The target is a methyltransferase from Gammaproteobacteria, and the sequence used here may represent a single domain of it. The binder is a nanobody (VHH).

Target sequence: NPTTLYDVGGNTGKWALRCCKYNENIAVTLLDLPQQIILAKENIANAGFSARIDFHAVDMLSDASLPGEADIWWMSQFLDCFSPEQIISILSKIASVMKPGAKLCIMELFWDAQRFEATSFSLNASSLYFTCMANGNSRFYSAEKFYEYLNKAGFQVAERHDNLGVGHTLLICQKK

Starting nanobody: EVQLVESGGGLVQAGGSLRLSCVASGITSLSFMMAWYRQPPGNERDWVATILLDSTFYADSVKGRFTVSRDNAKNTLYLQMNSLEPEDTATYYCWDLLNSIWGQGTLVTVSS

Predicted starting complex, target first:
């Protein structure tokens, strides 16, 4: 059986495509706003991967229910576009549907995890631009605060990897 | 049952090279995220390198000297270690983050 991954806030589909190109045994569902899904579908079709990637249009701040079948919930630079209350709400929603044994993977640039100086961050500007502009929030959080939010939403951090790329941290989380 | 088995450790002189292997069994493919850690004698386990899909990341202490790679057909993760220093002496472990599994480790000793 393939590993199932939800690419939360997957934007234009670039991460989803990398996952599928890497491994035939990974099945990806991209979760994003309806307008982002339109763009992602075009990109994925042009790359020839329409049969490998599913889509779920959702506003994570809404009351809409989420599918819960994934082994991995991947959130790269998604949560940093939301307020603390919104982050806890999104995480609580995921916790309520997430199957036992699944992993929540959060990739963020945390200011308290930087070494000697603030590292310039080079984002996929169109990806961050759409997500942040749609929500109206954009900020850099501390890892300390994210631990607090995760704990309130019923998650614990099982693994942490700092200094990835230009200073990103990957948190691998599990339900308590 | 998923198992990770490291090999390729040994005694090497400073400036030398070693290639570590981590073979996974009990799965059809390696996780898309695998890592190497090391534990120096009397110290805590330290992160060395991570491979995430086709992207690689390294601790500053090994950057430019170590290379992580994988062969998915053989379910094998590699760590090529060049320009070895005595400070690289440690037991090296591979870690499969998706399956939450550590290997048993392979000892690397770098003599001055």
């Amino acid at each position: 059986n393939p590993t199932t991954l939800y690419d939360v806030g997957g934007n234009t589909g670039k991460w989803a495509l990398r996952c599928c190109k890497y491994n035939e045994n990974i099945a990806v569902t991209l979760l994003d706003l309806p307008q982002q899904i339109i763009l992602a579908k075009e990109n994925i079709a042009n790359a020839g991967f329409s049969a490998r990637i599913d889509f779920h249009a959702v506003d994570m701040l809404s009351d809409a229910s989420l599918p819960g079948e994934a082994d991995i919930w991947w959130m790269s630079q998604f949560l940093d576009c939301f307020s603390p209350e919104q982050i806890i709400s999104i995480l609580s929603k995921i916790a309520s549907v997430m199957k036992p044994g699944a992993k929540l993977c959060i990739m963020e640039l945390f200011w308290d995890a930087q070494r000697f100086e603030a590292t310039s961050f080079s984002l996929n500007a169109s990806s961050l631009y759409f997500t942040c502009m749609a929500n109206g929030n954009s900020r850099f959080y501390s890892a300390e605060k994210f631990y607090e939010y995760l704990n309130k939403a019923g998650f614990q951090v099982a693994e942490r990897h700092d200094n990835l790329g230009v200073g990103h941290t990957l948190l691998i989380c599990q339900k308590k | 049952e998923v198992q990770l088995v490291e090999s390729g450790g040994g005694l090497v002189q400073a400036g030398g090279s070693l290639r570590l292997s981590c073979v996974a069994s009990g799965i059809t493919s390696l996780s898309f995220m695998m890592a190497w850690y090391r534990q120096p004698p009397g110290n805590e386990r330290d992160w060395v390198a991570t491979i995430l899909l086709d992207s690689t990341f390294y601790a500053d202490s090994v950057k430019g000297r170590f290379t992580v790679s994988r062969d998915n057909a053989k379910n094998t993760l590699y760590l090529q270690m060049n320009s070895l220093e005595p400070e690289d002496t440690a037991t090296y472990y591979c870690w499969d983050l998706l399956n939450s599994i550590w290997g048993q480790g392979t000892l690397v000793t770098v003599s001055s």

Residues are numbered sequentially along each chain, not by an antibody scheme. The site on the target spans a helix carrying W15, R18, C19 and Y22, and strands that present both hydrophobic residues (L5, I72, W74, L164, I172) and polar ones (K103, E159, H161). In the starting complex, the nanobody's CDR2 lies against the helix, CDR3 meets the strands, and CDR1 touches both. All structures and shifts in binding described here are computed by a model that assesses predicted interfaces, and none is measured. Each candidate is made from the working design, the best one up to that point, and compared with it.

## Candidate 1: L52→I/S55→D/L98→N

The combination L52→I/S55→D/L98→N is predicted to improve binding. Binder I52 keeps the leucine's contact with target W74 and also reaches W15. Binder D55 turns a hydrogen bond with target R18 into a salt bridge, taking over that pairing from its neighbour D54. In CDR3, N98 exchanges packing against target I72 for a hydrogen bond to T3. No single change can be credited, and all three enter the working design.

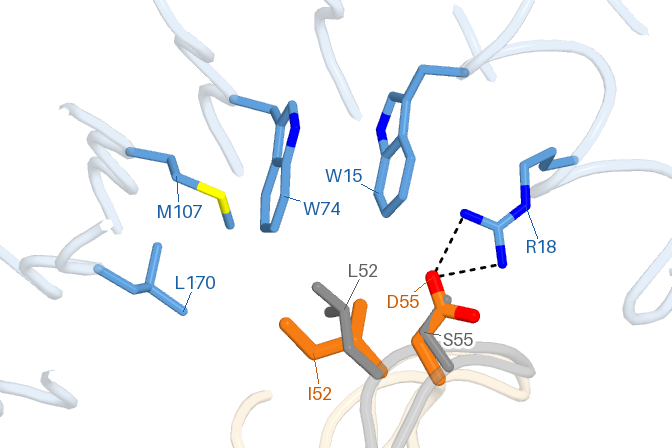
Binder changes L52→I/S55→D beside target W15, R18 and W74, with old side chains in gray, new ones in orange and target residues in blue. Throughout, dashed lines are the polar contacts of just the one model drawn; the discussion ignores those that don't recur across predictions.

## Candidate 2: S29→G/L53→W/D55→L

With S29→G/L53→W/D55→L, the nanobody is far less likely to bind, by the model, which cannot place it reliably. In the working design, S29 hydrogen-bonds to target N25, L53 rests along the target helix, and D55 pairs with target R18. Glycine has no hydroxyl, tryptophan may crowd the helix, and leucine cannot form a salt bridge, so any of the three could contribute. None is kept.

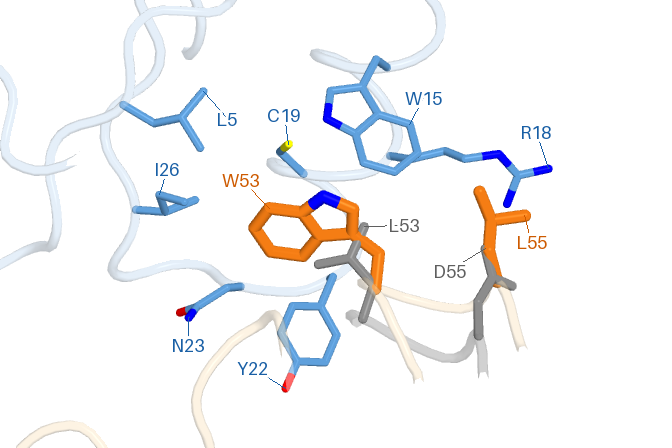
Binder changes L53→W/D55→L with target W15, R18, C19 and Y22.

## Candidate 3: I52→E

Predicted affinity decreases sharply with I52→E. The isoleucine lies against target W15 and W74, whereas glutamate offers only a hydrogen bond to W15. CDR1 gains hydrogen bonds to target N23 and N25, but binder T50 and W95 lose their packing against target H161 and E159, respectively. The likely cost is that of putting a charge where two aromatic rings favor a hydrocarbon, and I52 stays.

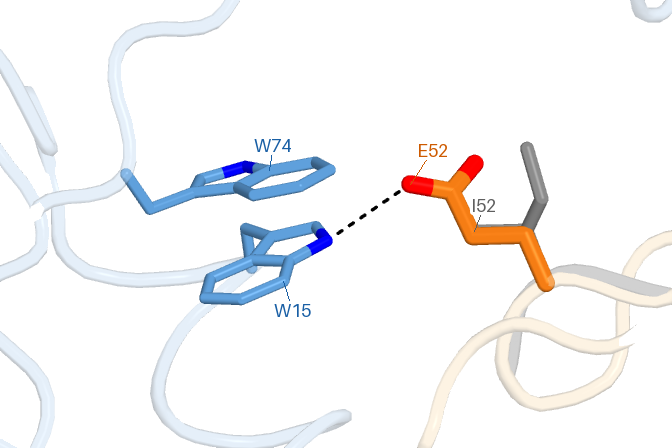
Binder change I52→E beside target W15 and W74, with the old binder laid onto the new pose.

## Candidate 4: T50→Y

The T50→Y candidate is expected to be a weaker binder. Tyrosine preserves this CDR2 position's hydrogen bond and packing with target H161, and extends to L164. However, binder Y37 in the framework loses its hydrogen bond to target E159. The larger ring may disturb its surroundings more than the added contact repays, so threonine is retained.

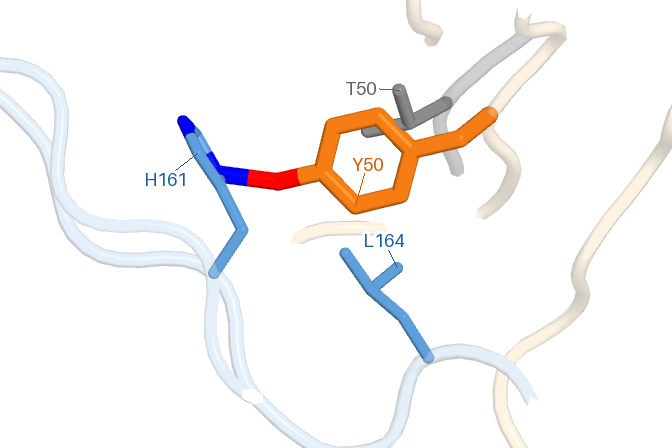
Binder change T50→Y with target H161 and L164.

## Candidate 5: L53→V

Shortening a CDR2 side chain through L53→V is predicted to impair binding. Valine still touches target R18, C19 and Y22, and its backbone hydrogen-bonds to Y22, but it falls short of W15. Elsewhere, new hydrogen bonds appear, while binder N72 loses its bond to target Y22 and binder T50 its packing against target H161. Leucine's reach along the helix seems to matter, and it remains.

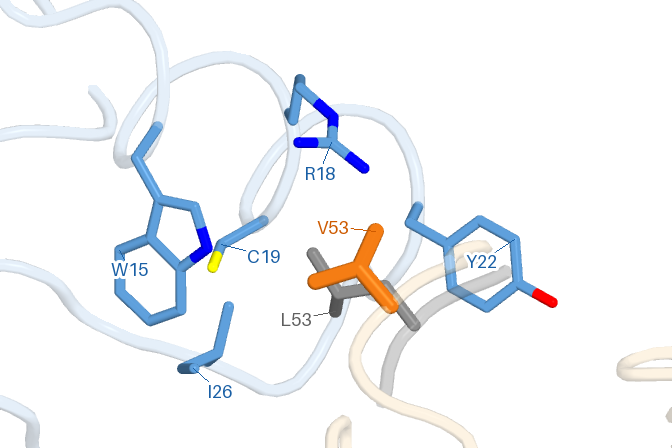
Binder change L53→V against target W15, R18, C19 and Y22.

## Candidate 6: D55→W

D55→W brings a large decrease in predicted affinity. The indole lies against target W15 and R18, replacing the aspartate's salt bridge. Binder D54 resumes pairing with that arginine, but binder M33, N72 and L97 lose contacts with target L170, Y22 and I72, respectively. These scattered losses suggest that the bulky ring shifts how the nanobody sits. The working design keeps D55.

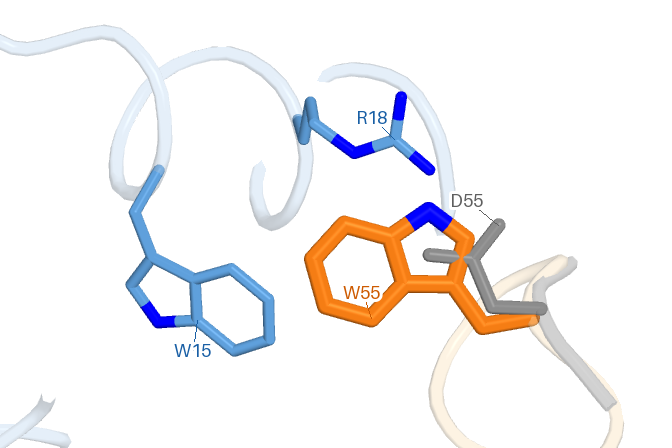
Binder change D55→W beside target W15 and R18.

## Candidate 7: F57→Y/S100→Y

The candidate carrying F57→Y/S100→Y is expected to be a stronger binder. In CDR2, Y57 touches target L164 as phenylalanine does. In CDR3, Y100 gives up the serine's hydrogen bond to target K103, lies against A158 and E159, and hydrogen-bonds to the latter. Target K103 finds another partner in the backbone of binder N98. The contacts differ most around position 100, although the two changes are not tested apart. Both are carried forward.

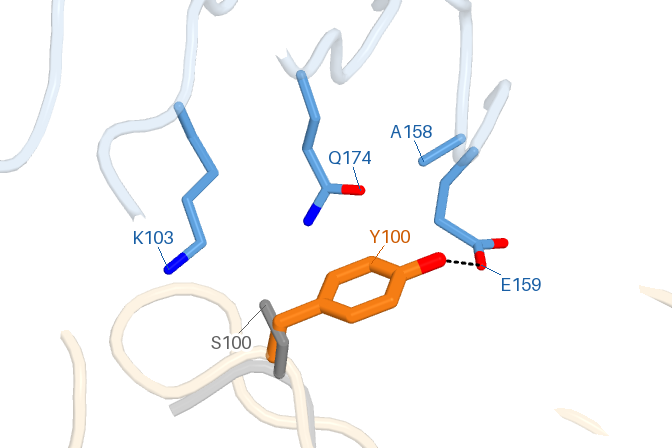
Binder change S100→Y with target K103, A158 and E159.

## Candidate 8: M33→W/W95→E

M33→W/W95→E is predicted to impair binding severely, and no dependable complex emerges. Beforehand, binder M33 rests on target L170 and I172, and binder W95 on target E159. Tryptophan may be too large for the first position, while glutamate at the second removes a broad ring and could repel E159. Their separate effects are unresolved, and both are discarded.

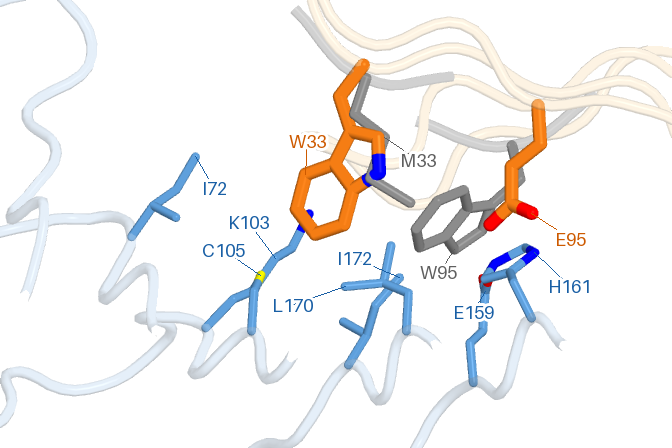
Binder changes M33→W/W95→E near target E159, H161, L170 and I172.

## Candidate 9: Y57→S

With Y57→S, predicted affinity increases. Serine maintains the contact with target L164, adds one with N163 and hydrogen-bonds to the backbone of D162. Binder S29, M33 and I52 also gain contacts, with target N23, H161 and L164, respectively. A small polar side chain plausibly lets CDR2 approach the target's main chain more closely than a ring does. S57 joins the working design.

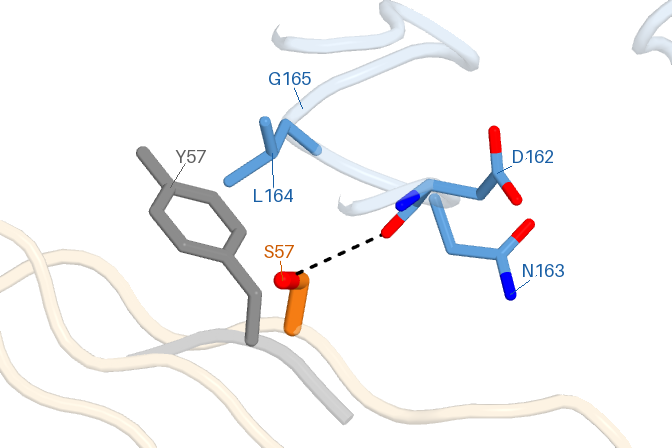
Binder change Y57→S alongside target D162, N163 and L164.

## Candidate 10: L53→R/D55→V/L97→W

By the model, L53→R/D55→V/L97→W makes binding much less likely, and the nanobody's placement becomes uncertain. Arginine at binder position 53 would bring positive charge toward target R18 just as valine removes that residue's acidic partner. In CDR3, L97 sits among target I72, K103, C105 and I172, where tryptophan may not fit. These explanations are inferred from the earlier complex, which remains the working design.

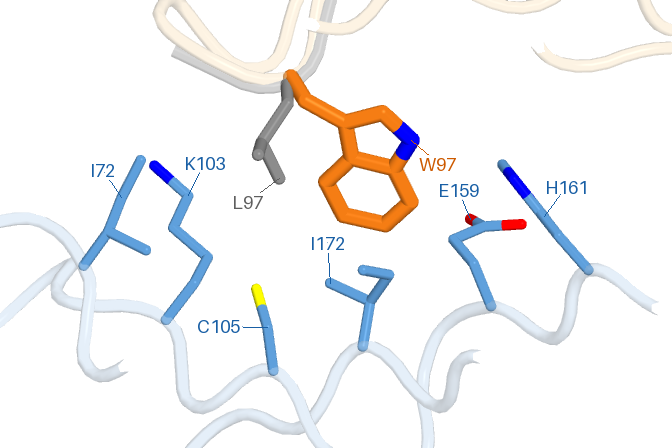
Binder change L97→W among target I72, K103, C105 and I172, with the variant laid onto the earlier design's pose.

## Candidate 11: M33→L

M33→L makes the nanobody more likely to bind, according to the model. This CDR1 residue leaves target H161, L170 and I172 and meets W74 instead, while binder W95 gains contact with target I172. A compact, branched side chain may suit the target's tryptophan and leave room for W95 to settle. Leucine is adopted, even though its own contacts are less extensive than methionine's.

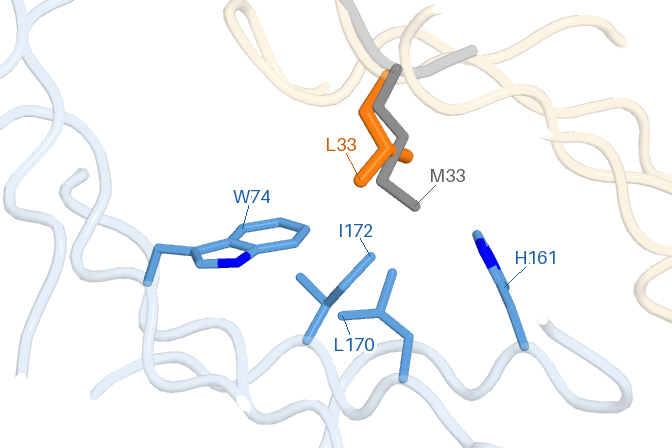
Binder change M33→L with target W74, H161, L170 and I172.

## Candidate 12: F32→P

A far weaker binder is expected from F32→P, for which the model finds no convincing bound arrangement. Binder F32 spans the helix and strands, touching target L5, W15, Y22, I26, I72 and W74. Proline is unlikely to fill this hydrophobic space and may also distort the CDR1 backbone. Phenylalanine is kept.

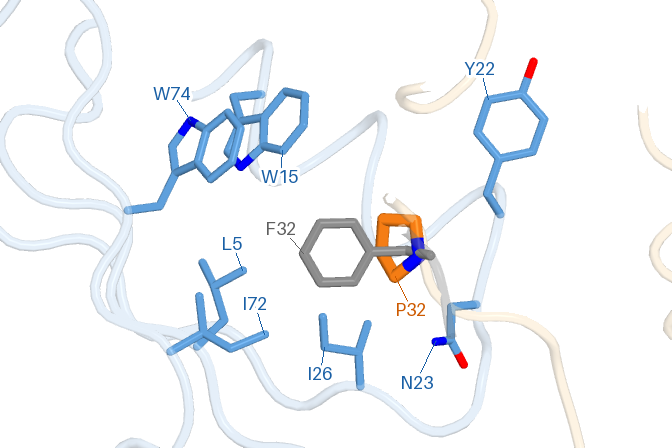
Binder change F32→P amid target L5, W15, Y22, I26, I72 and W74.

## Candidate 13: Y100→H

Predicted affinity decreases with Y100→H. Tyrosine both packs against and hydrogen-bonds to target E159, whereas histidine makes the same kinds of contact with target K103. The starting serine also bonds to that lysine, so a side chain long enough to donate a hydrogen bond to the glutamate may be preferable. Y100 stays in the working design.

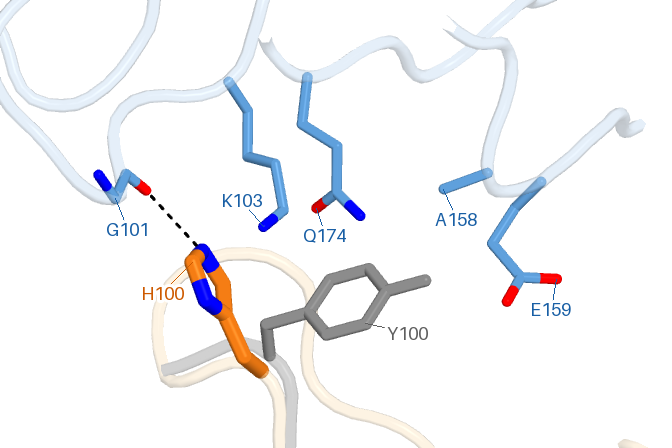
Binder change Y100→H near target K103, A158 and E159.

## Candidate 14: D54→N/L97→V

The pair D54→N/L97→V is predicted to impair binding greatly. Binder position 54 only grazes target R18 with either side chain. Binder V97 retains target I72 and I172 but loses C105 and K103, including the backbone hydrogen bond to the lysine. Binder L33 also parts from target W74. The contacts point toward the shorter valine, but an effect of removing the aspartate's charge cannot be excluded. Neither change is adopted.

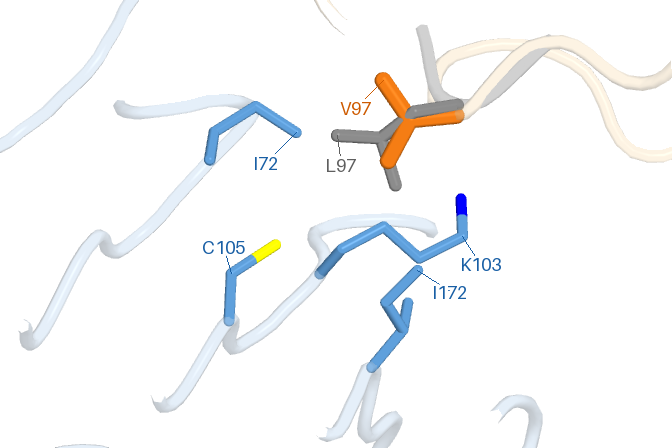
Binder change L97→V with target I72, K103, C105 and I172.

## Candidate 15: W95→V

After W95→V, predicted affinity falls steeply, and the complex cannot be modelled with confidence. In the working design, this CDR3 tryptophan covers target E159, H161 and I172, a surface that valine is probably too small to span. Because this change stands alone, it also suggests that losing the ring could suffice to explain candidate 8. W95 is retained.

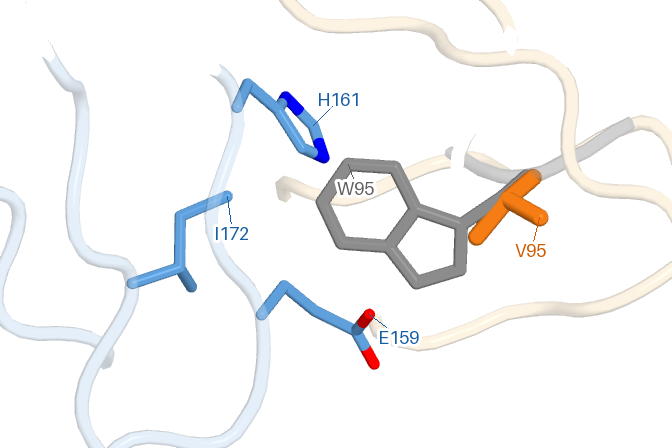
Binder change W95→V beside target E159, H161 and I172, with the variant laid onto the earlier design's pose.

## The resulting design and the target's preferences

The best design overall is candidate 11, which differs from the start by M33→L/L52→I/S55→D/F57→S/L98→N/S100→Y. It is expected to be a much stronger binder than the starting nanobody, and its interface is predicted with confidence.

Final nanobody: EVQLVESGGGLVQAGGSLRLSCVASGITSLSFLMAWYRQPPGNERDWVATIILDDTSYADSVKGRFTVSRDNAKNTLYLQMNSLEPEDTATYYCWDLNNYIWGQGTLVTVSS

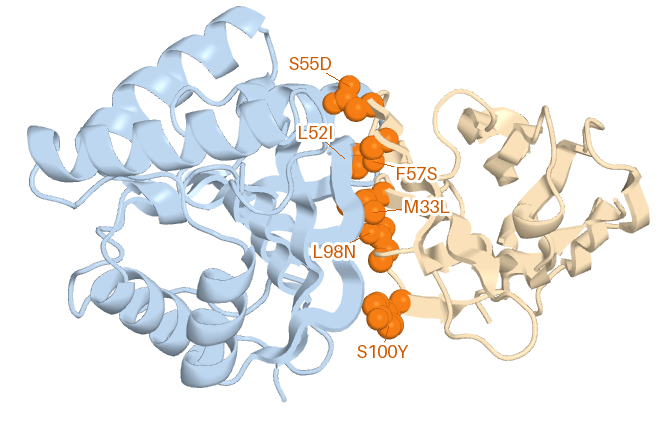
The whole final complex, with the target in pale blue, the binder in pale orange and side chains that differ from the start as orange spheres.

The predictions favor a hydrophobic centre with closely matched side-chain sizes. On the binder, this means aromatic rings at F32, between the target's helix and strands, and at W95, over target E159, H161 and I172. It also means medium aliphatic residues: L33 against target W74, I52 against target W15 and W74, L53 along the helix, and L97 beside target I72 and C105.

Around that centre, the model prefers specific polar partners. These are binder D55 for target R18, a compact T50 for target H161, a small S57 for the backbone of target D162, and Y100 for target E159. Binder N98 bonds to target T3, though its contribution is never isolated.

The predictions argue against an acidic residue at binder position 52, proline at 32, bulky rings at 50, 55 or 57, and shorter side chains at 53, 95 or 100. They also disfavor tryptophan at 33, tryptophan or arginine at 53, and resizing L97, but that evidence comes only from combined changes.